# Fitting a nanobody to a DUF4242 protein

The starting design is a nanobody (VHH) modelled against a DUF4242 domain-containing protein from Arenimonas sp. SCN 70-307, where it sits across a helix and the neighbouring loops.

Target sequence: MPQYLIEREIPGAGSMSGEQLRDASRHSNDVLAQLGPEIQWVHSYVAGDKIYCVYNAPSEDLIRSHAEKSGFPANRITPVSAVINPATAK

Starting design: EVQLVESGGGLVQAGGSLRLSCAASGRISRDYDIGWFRQAPGKERTFVARISLKSGSTYYADSVKGRFTISRDNAKNTVYLQMNSLKPEDTAIYYCAASRIPISEKFYKYWGQGTQVTVSS

Residues are numbered sequentially along each chain, without an antibody numbering scheme. All structures and outcomes here are computed rather than measured, each effect reflecting how a prediction model rates the interface.

The binder's CDR3 supplies much of the contact. R100 forms a salt bridge with target D23, I101 lies against target D23 and A24, and P102 meets target Q20. I103 nestles among target I10, M16 and F72, S104 hydrogen-bonds to the backbone of target G71, and F107 covers target H27, G71 and F72.

In CDR1, D33 hydrogen-bonds to target Q20, while D31 lies near the like charge of target E19. Framework F47 and the CDR2 residues R50 and Y59 gather around target P11.

Each step makes replacements in the best binder so far, called the parent.

## 1. K54E, Y59W and I103R

Problem: What happens when K54E and Y59W in CDR2 accompany I103R in CDR3?

Solution: The predicted effect is strongly negative. In the parent, K54 has no stable contact, Y59 rests on target P11 and G12, and I103 meets hydrophobic side chains. The variant cannot be placed reliably. Forcing a charge into that greasy patch is a plausible cause, though the replacements are not tested separately.

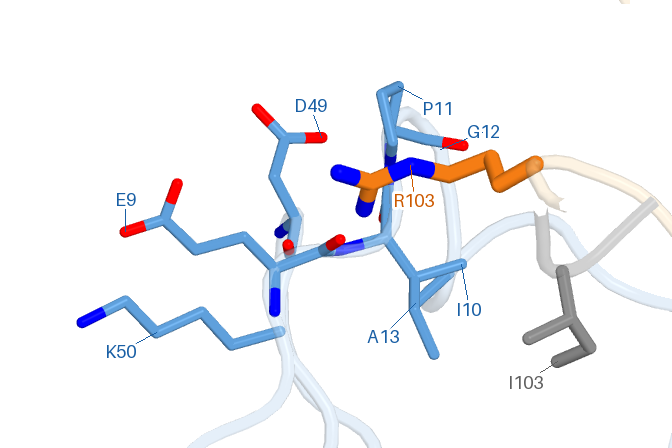
I103R is overlaid on the parent's pose near target I10, P11 and D49, with the old side chain gray, the new one orange and target residues blue. Dashes in these pictures mark polar contacts in a single prediction; a bond that most other predictions lack is treated as absent in the text.

## 2. R100N and I101D

Problem: How does CDR3 respond to R100N with I101D?

Solution: The pair is expected to hurt badly, and no dependable pose emerges. Asparagine cannot reproduce the salt bridge to target D23, and aspartate puts a negative charge where I101 touched that same acid. Attraction probably turns into repulsion.

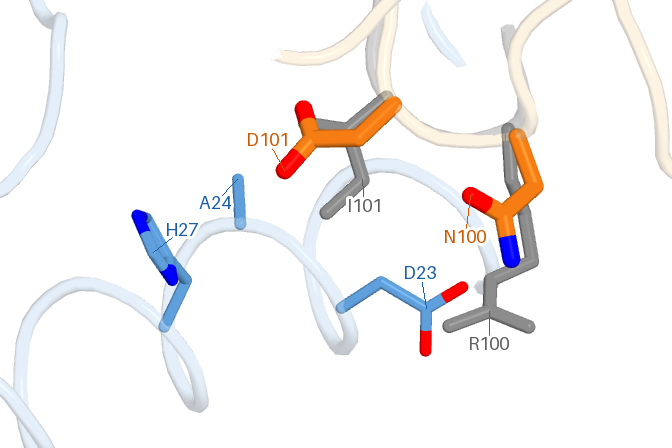
R100N and I101D are shown with target D23, A24 and H27.

## 3. D33T and Y59W

Problem: What follows from D33T in CDR1 together with Y59W?

Solution: The variant underperforms in silico, and its placement is uncertain. Threonine may fail to keep the hydrogen bond from D33 to target Q20, but this step cannot separate that from the larger ring beside target P11 and G12.

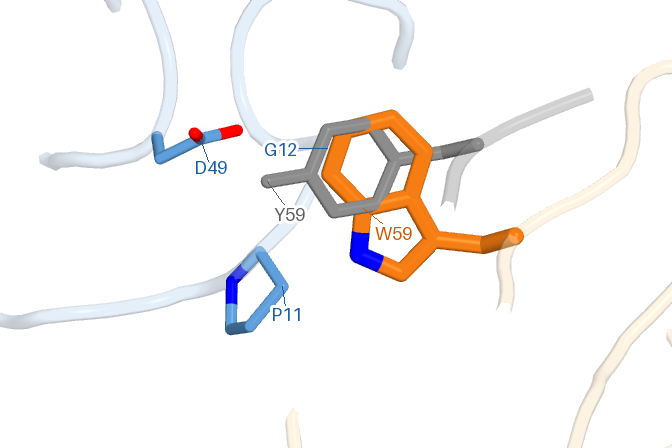
Y59W appears beside target P11, G12 and D49.

## 4. D33H, R50M and R100H

Problem: What if D33H, R50M and R100H alter a charged residue in each CDR?

Solution: The predicted effect is negative. In a shifted pose, H33 hydrogen-bonds to the backbone of target P11 instead of to target Q20. M50 leans on target P11, whose backbone R50 had bonded. H100 contacts target E19 and Q20 but offers target D23 a hydrogen bond in place of a salt bridge.

D31 and K54 gain hydrogen bonds, while I103 leaves target I10 and M16. The new polar contacts seem not to repay the lost charge pairing and hydrophobic burial.

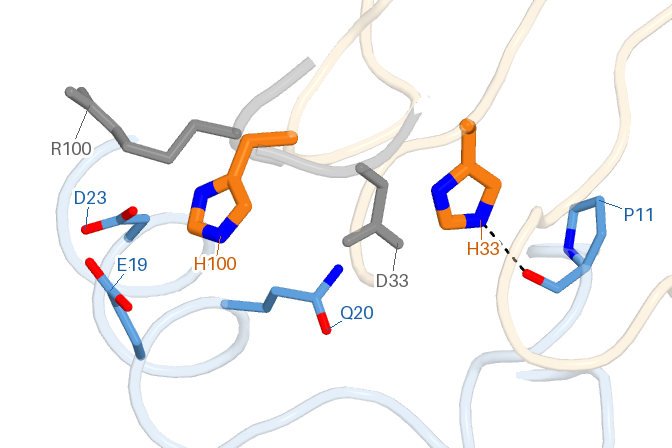
R100H and D33H are drawn with target P11, E19, Q20 and D23.

## 5. D31N and D33G

Problem: How does the binder fare when D31N and D33G remove two acids from CDR1?

Solution: It underperforms by a wide margin in silico, with no trustworthy pose. Asparagine should ease repulsion from target E19, so suspicion falls more on glycine, which has no side chain to bond with target Q20 and may loosen the loop.

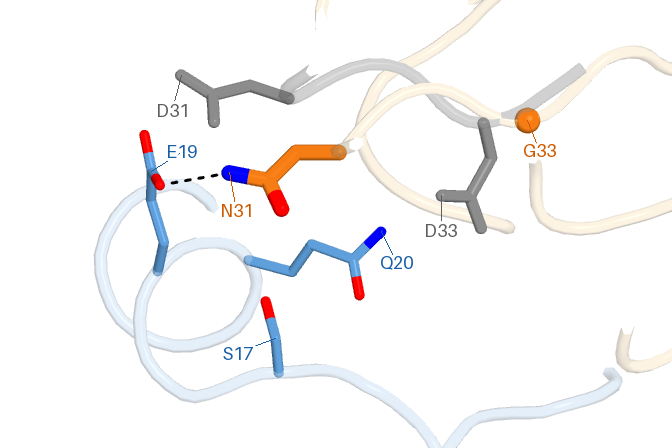
D31N and D33G are shown near target S17, E19 and Q20.

## 6. I103V and S104R

Problem: What comes of shortening one CDR3 side chain and lengthening the next, with I103V and S104R?

Solution: The pair is expected to help, and the variant becomes the parent. The pose moves, and V103 lies against target G71 and F72, away from target I10 and M16. Where S104 bonded to the backbone of target G71, R104 holds it through its own backbone and also bonds to that of target A67.

Elsewhere, D31 gains a hydrogen bond to target S17 and K54 one to target S15, while D33 and R50 lose theirs. Valine keeps the position hydrophobic and arginine adds reach, so either could contribute.

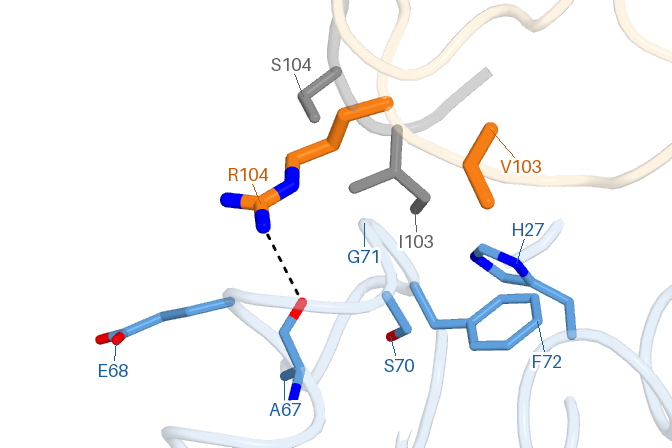
I103V and S104R are shown near target A67, G71 and F72, with the old binder laid onto the new pose.

## 7. Y59W, S99T and K106Q

Problem: What does Y59W do in the company of S99T and K106Q in CDR3?

Solution: The combination outperforms the parent in silico, and all three replacements carry forward. Y59 had come to merely graze target P11, whereas W59 spreads over target P11, G12 and S15. T99 brushes target Q20 and Q106 brushes target S70 and G71, where their predecessors had no lasting contact.

Another shift in pose restores the hydrogen bonds of D33 and R50 and relieves the repulsion at D31, though K54 loses its bond. A broad indole plausibly suits this proline-glycine loop. Since Y59W also appears in steps 1 and 3, any benefit either depends on context or was outweighed there.

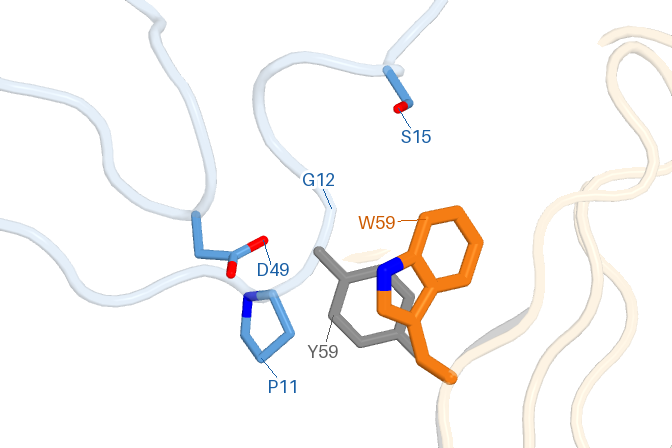
Y59W is shown near target P11, G12 and S15, with the old binder laid onto the new pose.

## 8. Y32H and R104M

Problem: Where do Y32H in CDR1 and R104M in CDR3 lead?

Solution: They are expected to hurt. Binder position 32 only skims target Q20 with either ring. R104, which in this parent bonds to the backbone of target G71 and lies along target P73, gives way to a methionine that hardly reaches either. That loss is the likelier explanation.

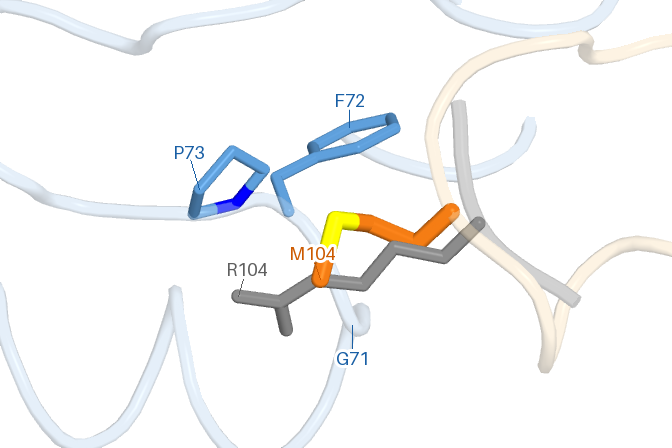
R104M appears with target G71, F72 and P73.

## 9. R100N and I101R

Problem: What if R100N and I101R move the arginine one place along CDR3?

Solution: The predicted effect is sharply negative, leaving no reliable pose. The parent's R100 now bridges both target E19 and D23, while I101 sits on target D23 and A24. Net charge is unchanged, which suggests that the placement of charge and hydrophobic bulk matters.

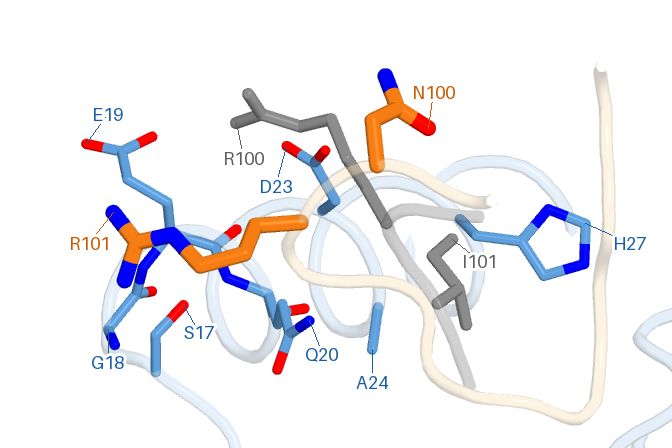
R100N and I101R are overlaid on the parent's pose near target E19, D23 and A24.

## 10. R100K, P102G and V103H

Problem: How does CDR3 take R100K, P102G and V103H together?

Solution: The variant greatly underperforms in silico and cannot be positioned with confidence. Lysine keeps the charge but may not span target E19 and D23 as arginine does. Glycine removes a rigid ring from target M16 and Q20, and histidine brings polarity where V103 now touches target I10 and F72. Any of these could be responsible.

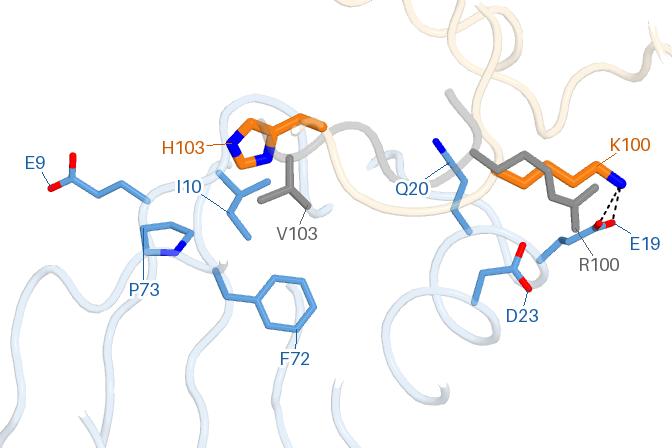
R100K and V103H are drawn with target I10, E19, D23 and F72.

## 11. S29D, D31N and T58A

Problem: What is the effect of S29D and D31N in CDR1 with T58A in CDR2?

Solution: The predicted effect is positive, making this the new parent. Binder positions 29 and 58 have no consistent contact before or after. N31, like D31, hydrogen-bonds to target S17, rests against target E19 and makes a backbone hydrogen bond with target Q20.

The contacts do not explain the gain, although a neutral amide may be more comfortable beside glutamate. The result also strengthens the suspicion of D33G in step 5.

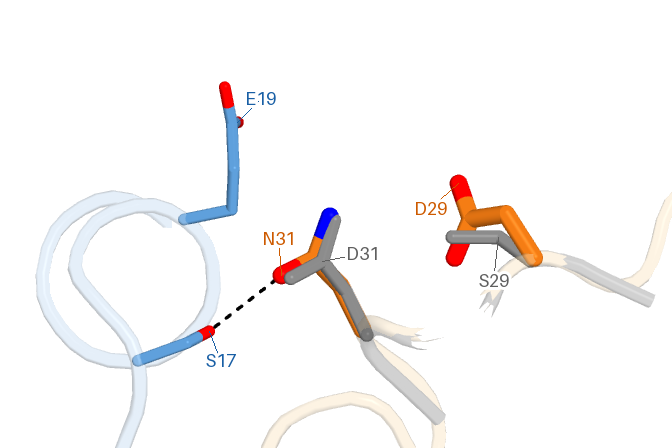
D31N and S29D are shown with target S17 and E19.

## 12. P102F, V103Q and Q106L

Problem: What happens when P102F, V103Q and Q106L redistribute the hydrophobic groups of CDR3?

Solution: They are expected to hurt severely, and the pose is unresolved. Phenylalanine may crowd the space by target M16 and Q20, and glutamine seems a poor partner for target I10 and F72. Q106 only grazes the target, so its replacement is harder to judge.

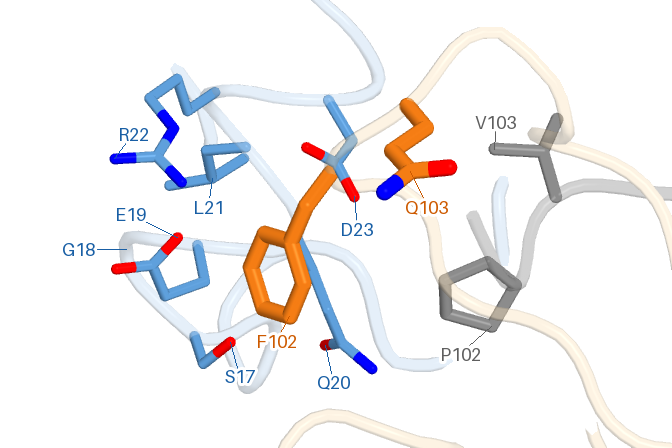
P102F and V103Q are overlaid on the parent's pose, with target E19, Q20 and D23 drawn.

## 13. R100E and F107Y

Problem: How do R100E and F107Y, at either end of the CDR3 contact stretch, change matters?

Solution: The predicted effect is heavily negative, with no credible pose. R100 does lie near the like charge of target R22, but glutamate would face the two acids that arginine paired with, target E19 and D23. Repulsion is the likely cost, and any effect of the new hydroxyl near target H27, G71 and F72 cannot be separated from it.

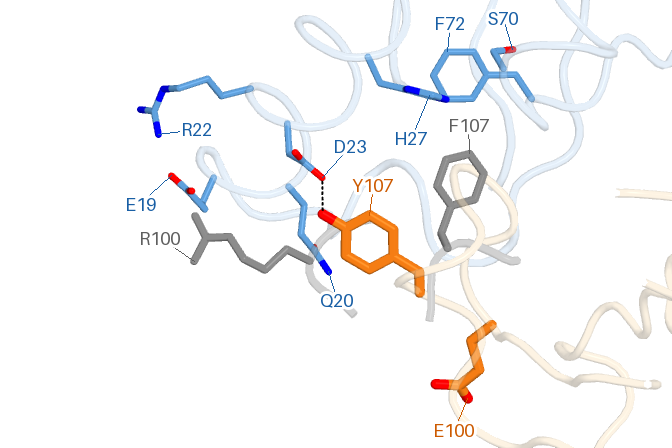
R100E and F107Y appear with target E19, R22, D23, H27 and F72.

## 14. T99R, R100G and R104S

Problem: What results from rearranging the CDR3 arginines through T99R, R100G and R104S?

Solution: The variant underperforms badly in silico and finds no convincing placement. Glycine gives up the salt bridges, and serine probably cannot reach target P73. An arginine at binder position 99, where threonine scarcely met target Q20, apparently does not compensate.

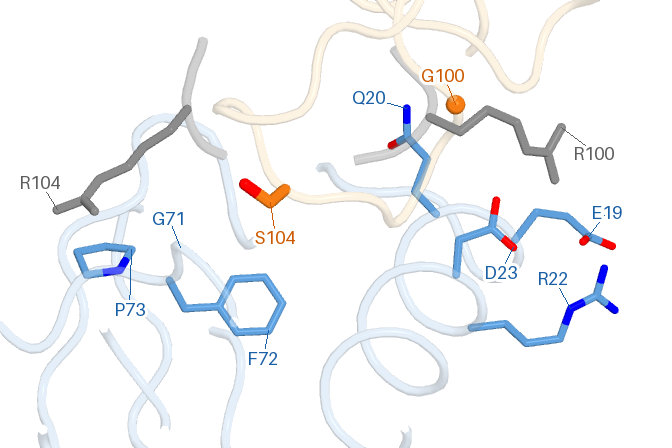
R100G and R104S are overlaid on the parent's pose near target E19, D23, G71 and P73.

## 15. K54T and P102L

Problem: How does the design respond to K54T in CDR2 and P102L in CDR3?

Solution: The pair is expected to hurt. T54, like K54, stays at the fringe near target S17. L102 keeps proline's contact with target M16 but trades target Q20 for target I10. V103 loses target I10 and W59 loses target S15, although I101 gains target H27 and F72. Leucine may simply displace its neighbour while sacrificing proline's rigidity.

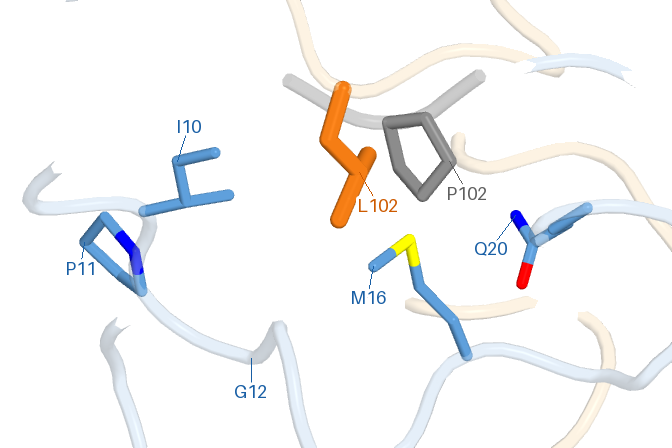
P102L is shown among target I10, M16 and Q20.

## 16. Y32S and P102H

Problem: What about Y32S in CDR1 with P102H in CDR3?

Solution: The predicted effect is strongly negative. S32 loses tyrosine's light touch on target Q20, and H102 sits on target I10 and M16, as leucine did. Despite some new contacts nearby, V103 leaves target I10, F107 leaves target H27, and R100 loses its salt bridge to target E19. Replacing proline appears to disturb the whole loop, though Y32S may share the blame.

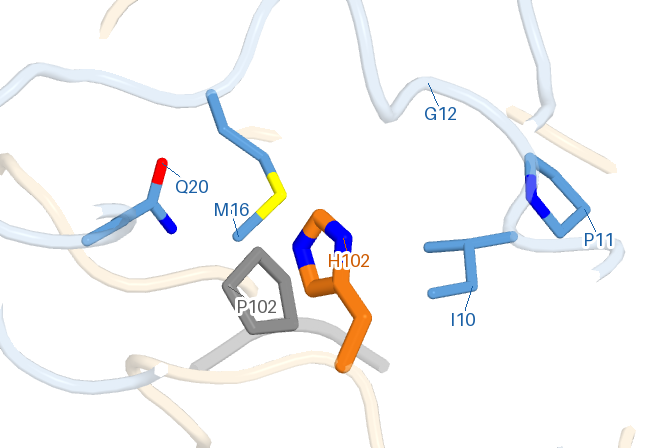
P102H is drawn with target I10, M16 and Q20.

## What this target asks of a binder

The best design comes from step 11 and carries S29D, D31N, T58A, Y59W, S99T, I103V, S104R and K106Q. It far outperforms the start in silico, and its interface is predicted with confidence.

Final design: EVQLVESGGGLVQAGGSLRLSCAASGRIDRNYDIGWFRQAPGKERTFVARISLKSGSAWYADSVKGRFTISRDNAKNTVYLQMNSLKPEDTAIYYCAATRIPVREQFYKYWGQGTQVTVSS

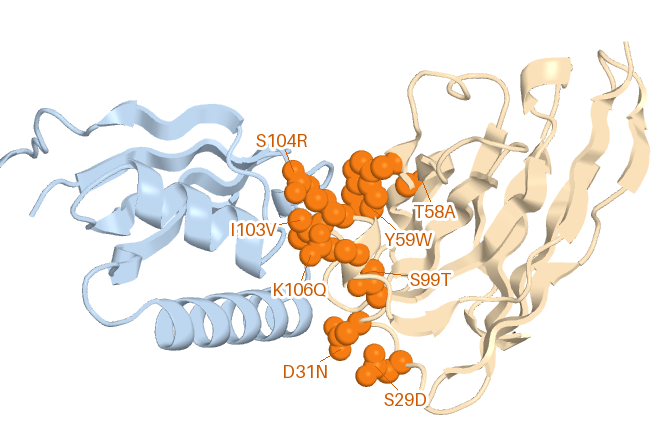
The whole final complex shows the target in pale blue and the binder in pale orange, with side chains that differ from the start as orange spheres.

Because replacements always came in groups, preferences at single positions are inferences. In CDR3, the predictions favor arginine at 100 facing target E19 and D23, isoleucine at 101 over target A24, and proline at 102 against target M16 and Q20. They also favor a compact hydrophobic residue at 103 for target I10 and F72, arginine at 104 along target G71 and P73, and retaining phenylalanine at 107 by target H27.

Around that core, they favor a neutral amide at binder position 31, aspartate at 33 for target Q20, and arginine at 50 with tryptophan at 59 on the target loop around P11. They disfavor removing or relocating the binder's R100, replacing its P102 or D33, and putting charged or polar side chains at its positions 101 and 103.